The target is a UPF0033 domain-containing protein from Betaproteobacteria.

Target sequence: MNVSDPVSGLPEFQHEVDASGLTCPLPILRAKKALAQMESGQVLRVATTDPKATRDFQAFAKQSGNALLAQHDNNQGTVLHFLRRR

Starting nanobody, numbered sequentially along the chain: QWQLVESGGGLVQAGGSLRLSCTASGFTISSYLTGWYRQTAGNEREWVAFIFTDGFTFYADSVKGRFTISRDNAKNTVYLQMNSLKPEDTAVYYCATYDDDDPNYPDYWGQGTPVTVSS

The predicted pose of the binder on its target:
Amino acid sequence: MNVSDPVSGLPEFQHEVDASGLTCPLPILRAKKALAQMESGQVLRVATTDPKATRDFQAFAKQSGNALLAQHDNNQGTVLHFLRRR
Amino acid sequence: QWQLVESGGGLVQAGGSLRLSCTASGFTISSYLTGWYRQTAGNEREWVAFIFTDGFTFYADSVKGRFTISRDNAKNTVYLQMNSLKPEDTAVYYCATYDDDDPNYPDYWGQGTPVTVSS
Repeated sequence: MNVSDPVSGLPEFQHEVDASGLTCPLPILRAKKALAQMESGQVLRVATTDPKATRDFQAFAKQSGNALLAQHDNNQGTVLHFLRRR
Repeated sequence: QWQLVESGGGLVQAGGSLRLSCTASGFTISSYLTGWYRQTAGNEREWVAFIFTDGFTFYADSVKGRFTISRDNAKNTVYLQMNSLKPEDTAVYYCATYDDDDPNYPDYWGQGTPVTVSS
């Protein structure tokens, strides 16, 4: 499934990463690798299934300076994290 | 053969400091994501701190501001400087490394170095 289509009320994004099934630090590693290849201001959407990832991405945004724009729980075990590259 | 060897654990009083070392052999430690986990009896291993290949460091909230991870590429070693230690930091500390871009968990682990923080 291509998940690049916008969902109502969520940020537009230019890049995406599927980190489903992974636990820390792997979703952060995947996100960091993707952000490194993006331009400042572009938005990355990361999908995770680890319950701890919500707090981990909050900490990552704070410690890295990338902006955490939104976190969306699809109520099916996946959370979408939207990060704007600094 | 890829190996990680931890050292520097021991018994320390609350408020004290310890420096853990993780020395790699058989591979260049700076080429891979490397970090520290810790485990208390009866619990899952929890991540503590990581150093990425580009030098970015990332800390668990419970240790941020007290622990510092660093890397000395010439010695092929990653360090964990632990300051302001608390009894809840008591655990076995493991160094771990991911050896490619698509792992599900660390590929290599040290044997662990025990740390006991007493009041």

All structures and outcomes here are computed predictions, untested by experiment.

## Step 1: F52→E

Problem: The starting nanobody is our first working design, and its CDR2 residue F52 rests against target L29 and K32. Does the F52→E variant bind more tightly?

Solution: No, predicted binding is weaker, so F52 stays. Glutamate forms a salt bridge with K32 but loses L29. Elsewhere, binder D61 gains packing against target R55 and binder F56 loses target Q63. The new charge pair probably cannot repay the lost hydrophobic contact.

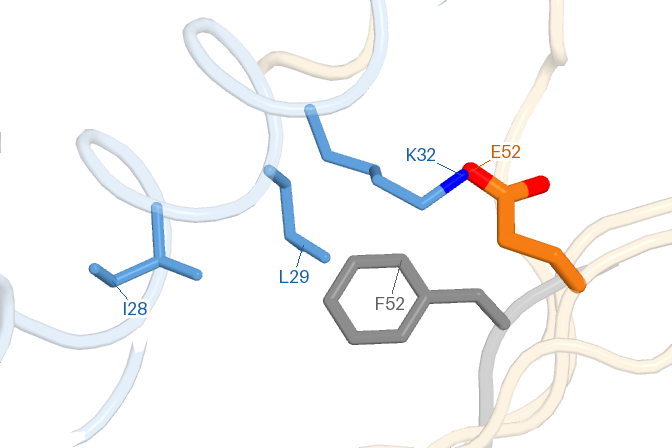
F52→E, with the old side chain in gray, the new one in orange, and target I28, L29 and K32 in blue. Here and below, any dashes link polar atoms that lie close in one sampled model; the text goes by what most predictions agree on, which may be fewer bonds.

## Step 2: F56→P

Problem: Binder F56, also in CDR2, lies against target K32, F60, Q63 and S64. Does the F56→P variant bind less well?

Solution: Yes, it is predicted to bind far less well, and we keep F56. The model finds no reliable placement for the binder. Proline restricts the backbone and lacks an amide hydrogen, so it may distort the loop.

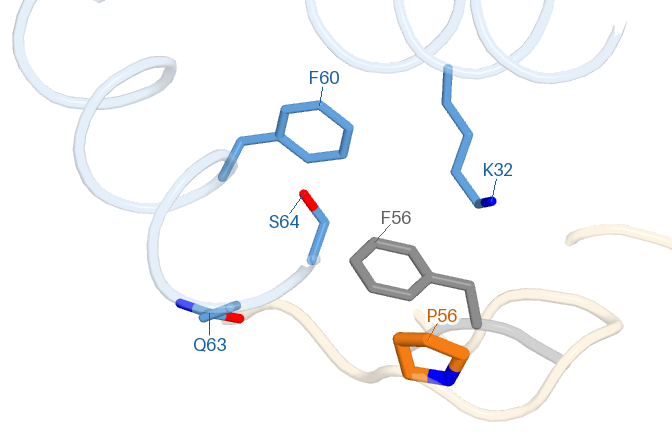
F56→P beside target K32, F60, Q63 and S64.

## Step 3: F50→Y

Problem: In CDR2, binder F50 contacts target P25. Would F50→Y be a gain or a loss?

Solution: Neither, by prediction, so F50 remains. Tyrosine keeps P25 and adds target C24, while binder D61 loses its salt bridge to target R55. The ring shared by both residues seems to do the work.

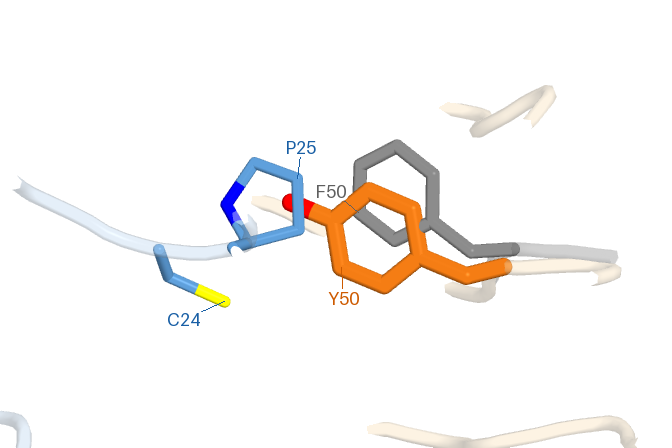
F50→Y beside target C24 and P25.

## Step 4: F58→I

Problem: Binder F58, in CDR2, nestles among I28, A59, F60 and Q63 on the target's helices. If we introduce F58→I, should we expect an improvement?

Solution: No, expect a decline; we retain F58. Isoleucine gives up those contacts and only grazes target P25. It is hydrophobic too, but probably too short to fill the ring's place.

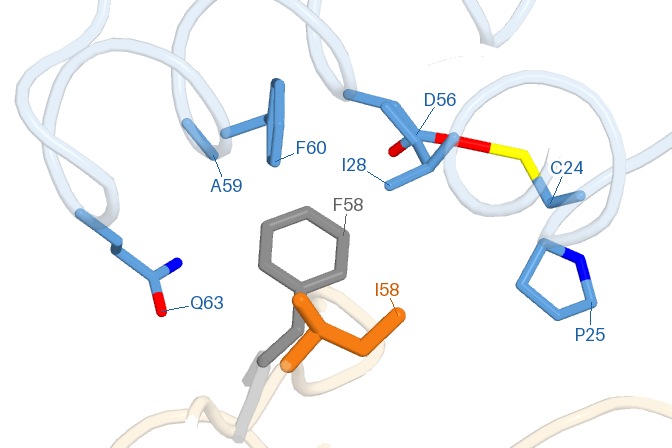
F58→I with target residues including P25, I28, A59, F60 and Q63.

## Step 5: F58→Y

Problem: F58→Y adds a hydroxyl to that same ring, which meets target I28, A59, F60 and Q63. Does this variant bind more tightly than the working design?

Solution: No, modelled binding is weaker, and F58 stays. The complex is too uncertain for us to read its contacts. Perhaps this largely nonpolar site offers the hydroxyl neither room nor a hydrogen-bond partner.

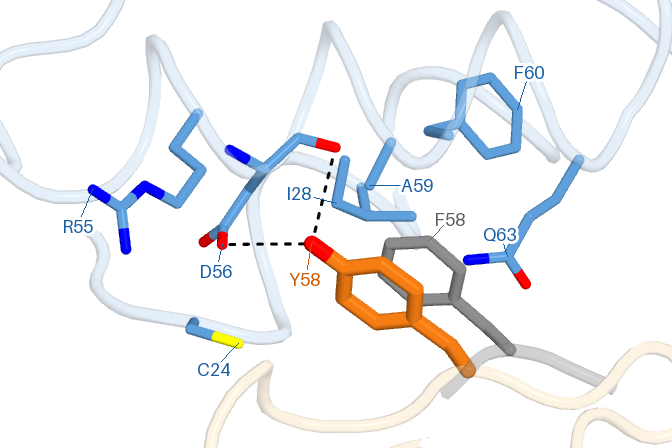
F58→Y with target residues including I28, D56, A59, F60 and Q63.

## Step 6: D102→E

Problem: In CDR3, binder D102 forms a salt bridge with target R30. Does the D102→E variant bind less well?

Solution: No, it is predicted to bind about as well, and we leave D102 in place. The longer glutamate has no stable partner on the target, which suggests that the bridge contributes little.

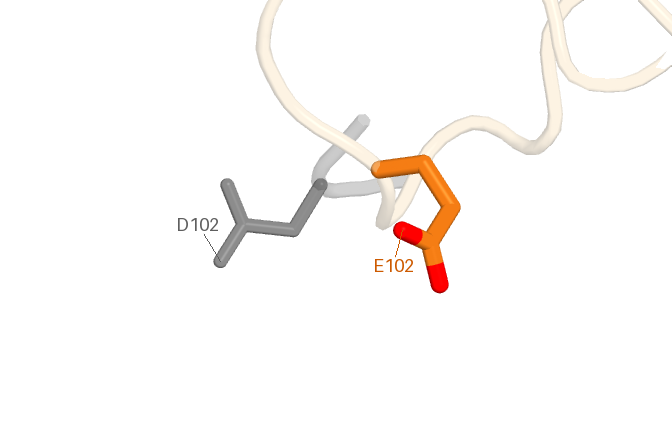
D102→E, with the old binder laid onto the new pose and no target residue near enough to draw.

## Step 7: F56→S

Problem: Return to binder F56 and its neighbors, target K32, F60, Q63 and S64. Would F56→S be a gain or a loss?

Solution: Neither one is predicted, so the working design stands. Serine merely brushes K32, and the contacts do not explain why losing the ring costs so little. Proline's penalty therefore probably comes from the backbone.

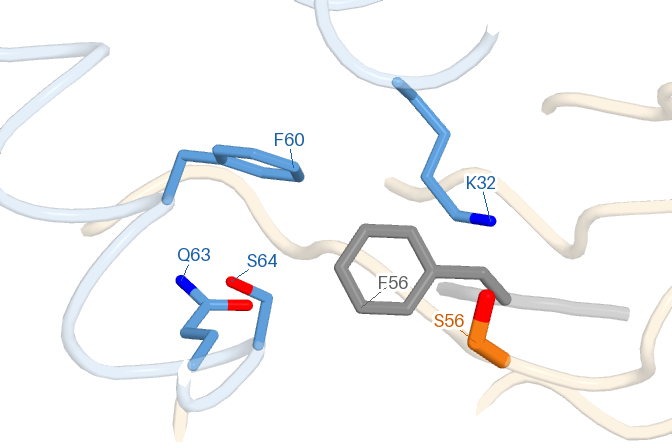
F56→S beside target K32, F60, Q63 and S64.

## Step 8: D54→Y

Problem: Binder D54, in CDR2, makes a salt bridge with target K32. Should we expect D54→Y to improve the binder?

Solution: No, expect a steep decline; D54 stays. No dependable binding arrangement emerges. Tyrosine removes the charge and adds bulk, and either could be responsible.

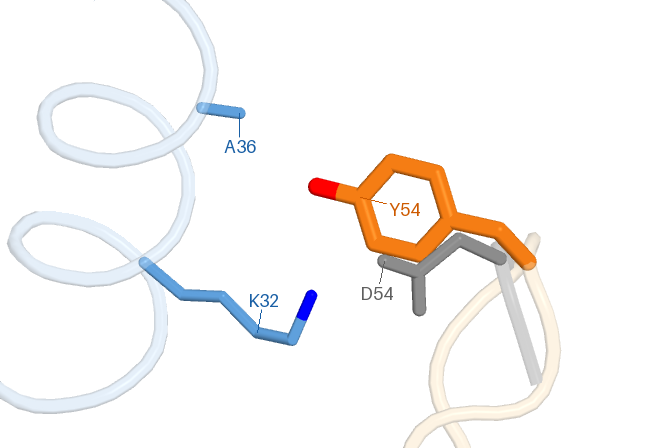
D54→Y laid onto the earlier design's pose, near target K32 and A36.

## Step 9: L33→K

Problem: Binder L33, in CDR1, sits against target P25 and L29. Does L33→K make binding tighter?

Solution: No, computed binding is far weaker, and we keep L33. The model cannot place this variant with confidence. Burying a charge against two nonpolar residues is the likely cost.

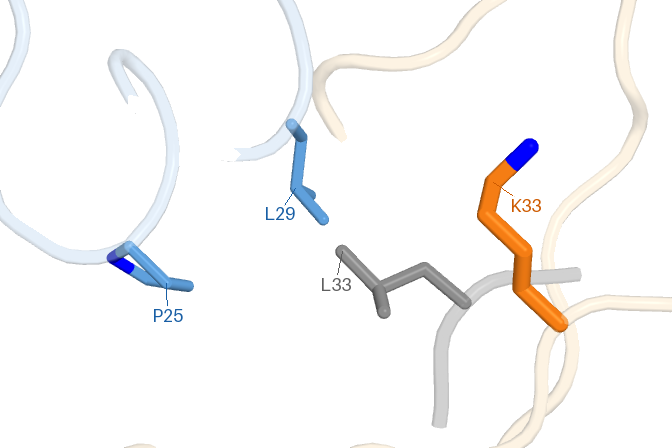
L33→K beside target P25 and L29.

## Step 10: F52→I

Problem: Consider binder F52 again, against target L29 and K32. Does the F52→I variant bind less well?

Solution: Yes, far less well in the prediction, so F52 remains. The binder's position becomes uncertain. Hydrophobic character alone appears insufficient here, and the ring's flat shape or reach may matter.

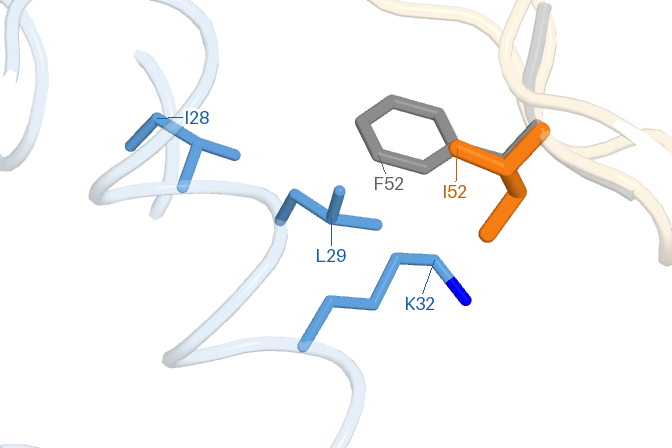
F52→I laid onto the earlier design's pose, near target I28, L29 and K32.

## Step 11: L33→V

Problem: L33→V shortens the binder side chain that meets target P25 and L29. Is that a gain or a loss?

Solution: Neither, as modelled, and L33 stays. Valine only skims L29, while binder D100 gains a backbone hydrogen bond to target K33. Set beside lysine, this suggests that being nonpolar matters more here than exact size.

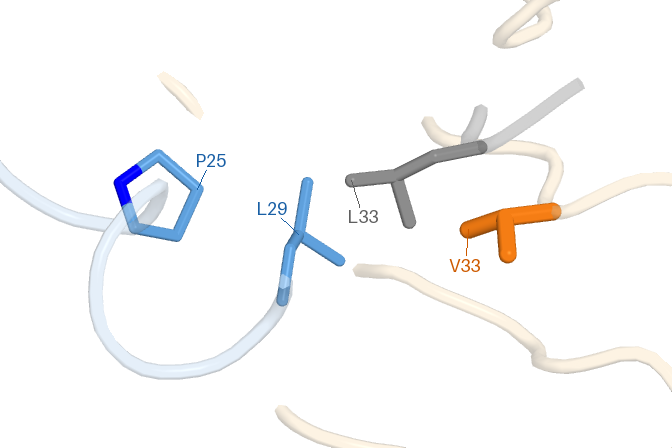
L33→V beside target P25 and L29.

## Step 12: Y98→M

Problem: Binder Y98, in CDR3, leans on target P25 and L26. If we introduce Y98→M, should the binder improve?

Solution: Yes, improvement is expected, and M98 enters the working design. Methionine keeps only P25, but binder D100 now contacts target L29 and makes a backbone hydrogen bond to target K33. Binder D61 loses its bridge to target R55. The flexible side chain may let CDR3 settle more comfortably.

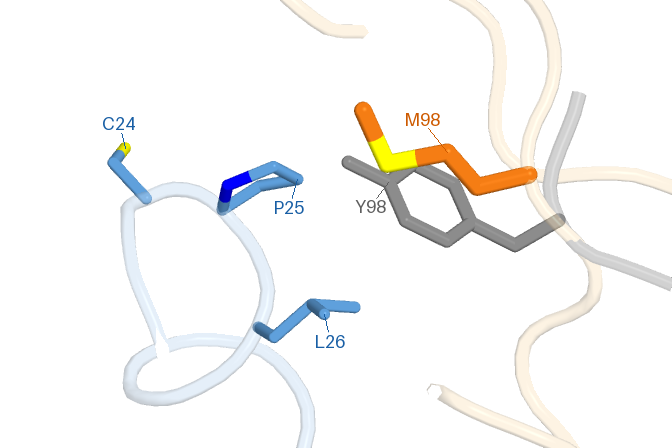
Y98→M beside target C24, P25 and L26.

## Step 13: T57→L

Problem: Binder T57, in CDR2, makes only glancing contact with target Q63. Does the T57→L variant bind more tightly than the working design?

Solution: Yes, tighter binding is predicted, and we carry L57 forward. Leucine also scarcely reaches Q63. Binder F52 gains contact with target I28, while binder D100 loses its hydrogen bond to target K33. Leucine's own contacts do not explain the gain, so the effect may be indirect.

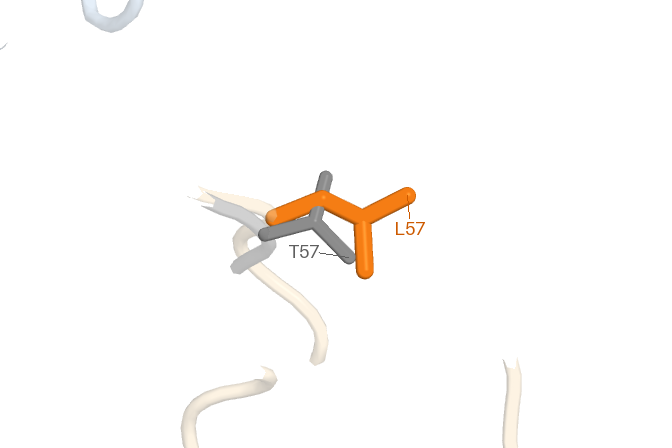
T57→L, with no target residue near enough to draw.

## Step 14: D54→N

Problem: D54→N puts a neutral amide of similar size in place of the binder acid paired with target K32. Does this variant bind less well?

Solution: Yes, predicted binding falls sharply, so we retain D54. The model offers no trustworthy complex. Since asparagine fares badly without tyrosine's bulk, the negative charge is probably what both lack.

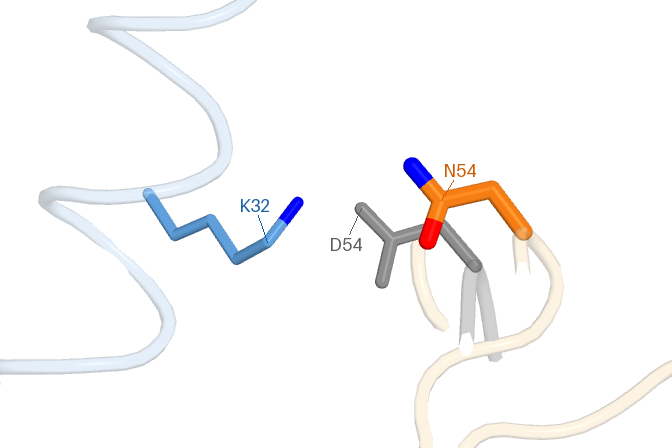
D54→N beside target K32.

## Step 15: M98→W

Problem: Binder M98 touches target P25. Would M98→W be a gain or a loss?

Solution: A predicted gain, and W98 joins the working design. Tryptophan covers both target P25 and L26. Binder framework residue Y37 gains a hydrogen bond to the backbone of target C24, while binder D100 loses target L29. Tyrosine also reaches P25 and L26, so the larger ring may simply cover this nonpolar patch better.

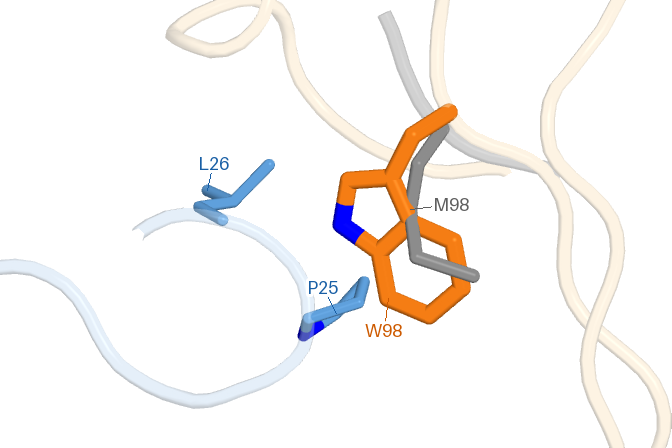
M98→W beside target P25 and L26.

## Step 16: D100→E + D102→S

Problem: In the working design as now modelled, binder D100 again has a backbone hydrogen bond to target K33, and binder D102 has no lasting target contact. Should we expect D100→E + D102→S to improve binding?

Solution: Yes, expect an improvement; both substitutions are carried forward. E100 keeps the hydrogen bond and reaches target L29, S102 has no stable partner, and binder Y105 settles against target L26 and L29. Better CDR3 packing is a plausible cause, but we cannot credit either substitution alone.

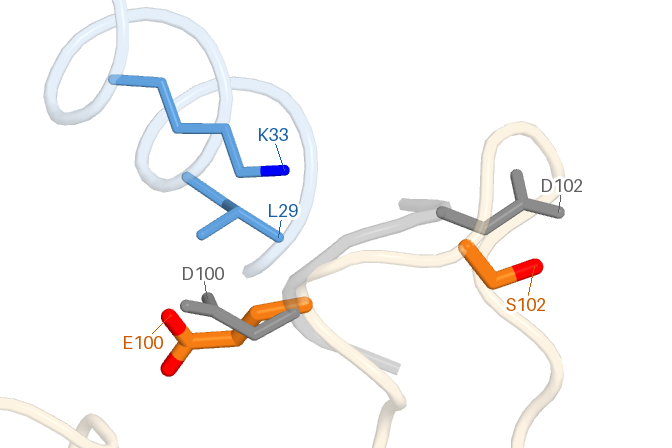
D100→E + D102→S with target L29 and K33.

## Step 17: W98→Y + D101→R

Problem: Binder W98 covers target P25 and L26, while binder D101 just brushes target K33. Does the W98→Y + D101→R variant bind more tightly?

Solution: No, predicted binding is weaker, and we adopt neither. Both new residues keep their predecessors' contacts, but binder Y105 loses target L26 and L29. The smaller ring, a positive charge near K33, or both may unsettle CDR3.

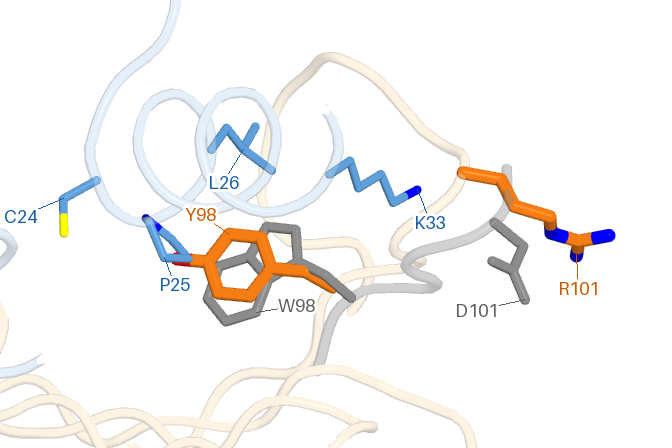
W98→Y + D101→R with target C24, P25, L26 and K33.

## Step 18: F52→Q

Problem: Binder F52 still rests on target L29 and K32. Does the F52→Q variant bind less well?

Solution: Yes, it is expected to bind far less well, and F52 stays. The model does not settle on a binding position. Glutamate, isoleucine and glutamine all fall short, which points to a need for the ring; glutamate's bridge to K32 may soften its loss.

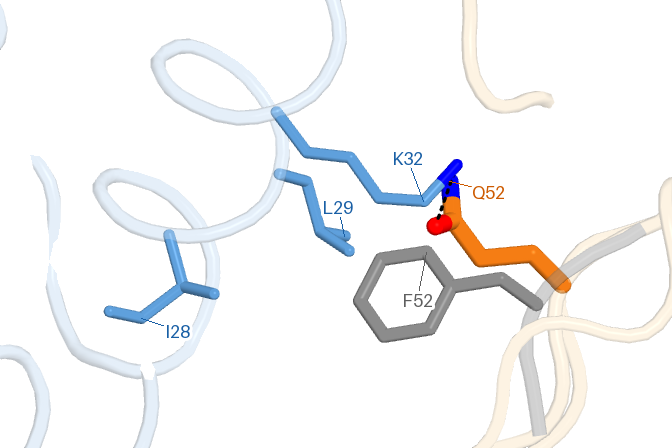
F52→Q beside target I28, L29 and K32.

## What the predictions favor

The best design of the series carries T57→L + Y98→W + D100→E + D102→S and is predicted to bind far better than the start.

Its sequence: QWQLVESGGGLVQAGGSLRLSCTASGFTISSYLTGWYRQTAGNEREWVAFIFTDGFLFYADSVKGRFTISRDNAKNTVYLQMNSLKPEDTAVYYCATWDEDSPNYPDYWGQGTPVTVSS

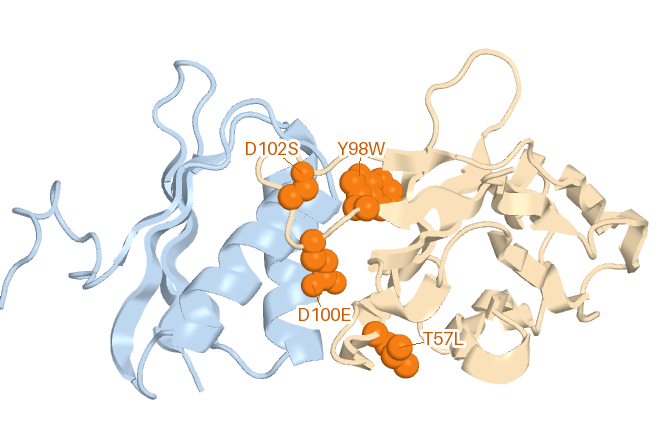
The whole final complex, with the target in pale blue, the binder in pale orange and the side chains that differ from the start as orange spheres.

The predictions favor a binder that covers the target's nonpolar helical surface and pairs an acid with target K32. In CDR2, that means binder F52 against target L29 and K32, binder F58 among target I28, A59, F60 and Q63, and the negative charge of binder D54. Leucine is preferred to threonine at binder position 57, despite little direct contact.

Near target P25, L26 and L29, they favor a nonpolar side chain at binder position 33, either leucine or valine, and a large hydrophobic one at 98, where tryptophan leads methionine and methionine leads tyrosine. Binder E100 and S102 are favored as a pair, with binder Y105 lying against target L26, L29 and R30.

Binder position 50 tolerates tyrosine, 56 tolerates serine, and 102 can do without its salt bridge, so a modelled contact is not always a needed one. The changes to avoid in the binder, by these predictions, are lysine at 33, proline at 56, loss of the ring at 52, loss of the charge at 54, and either shortening F58 or giving it a hydroxyl.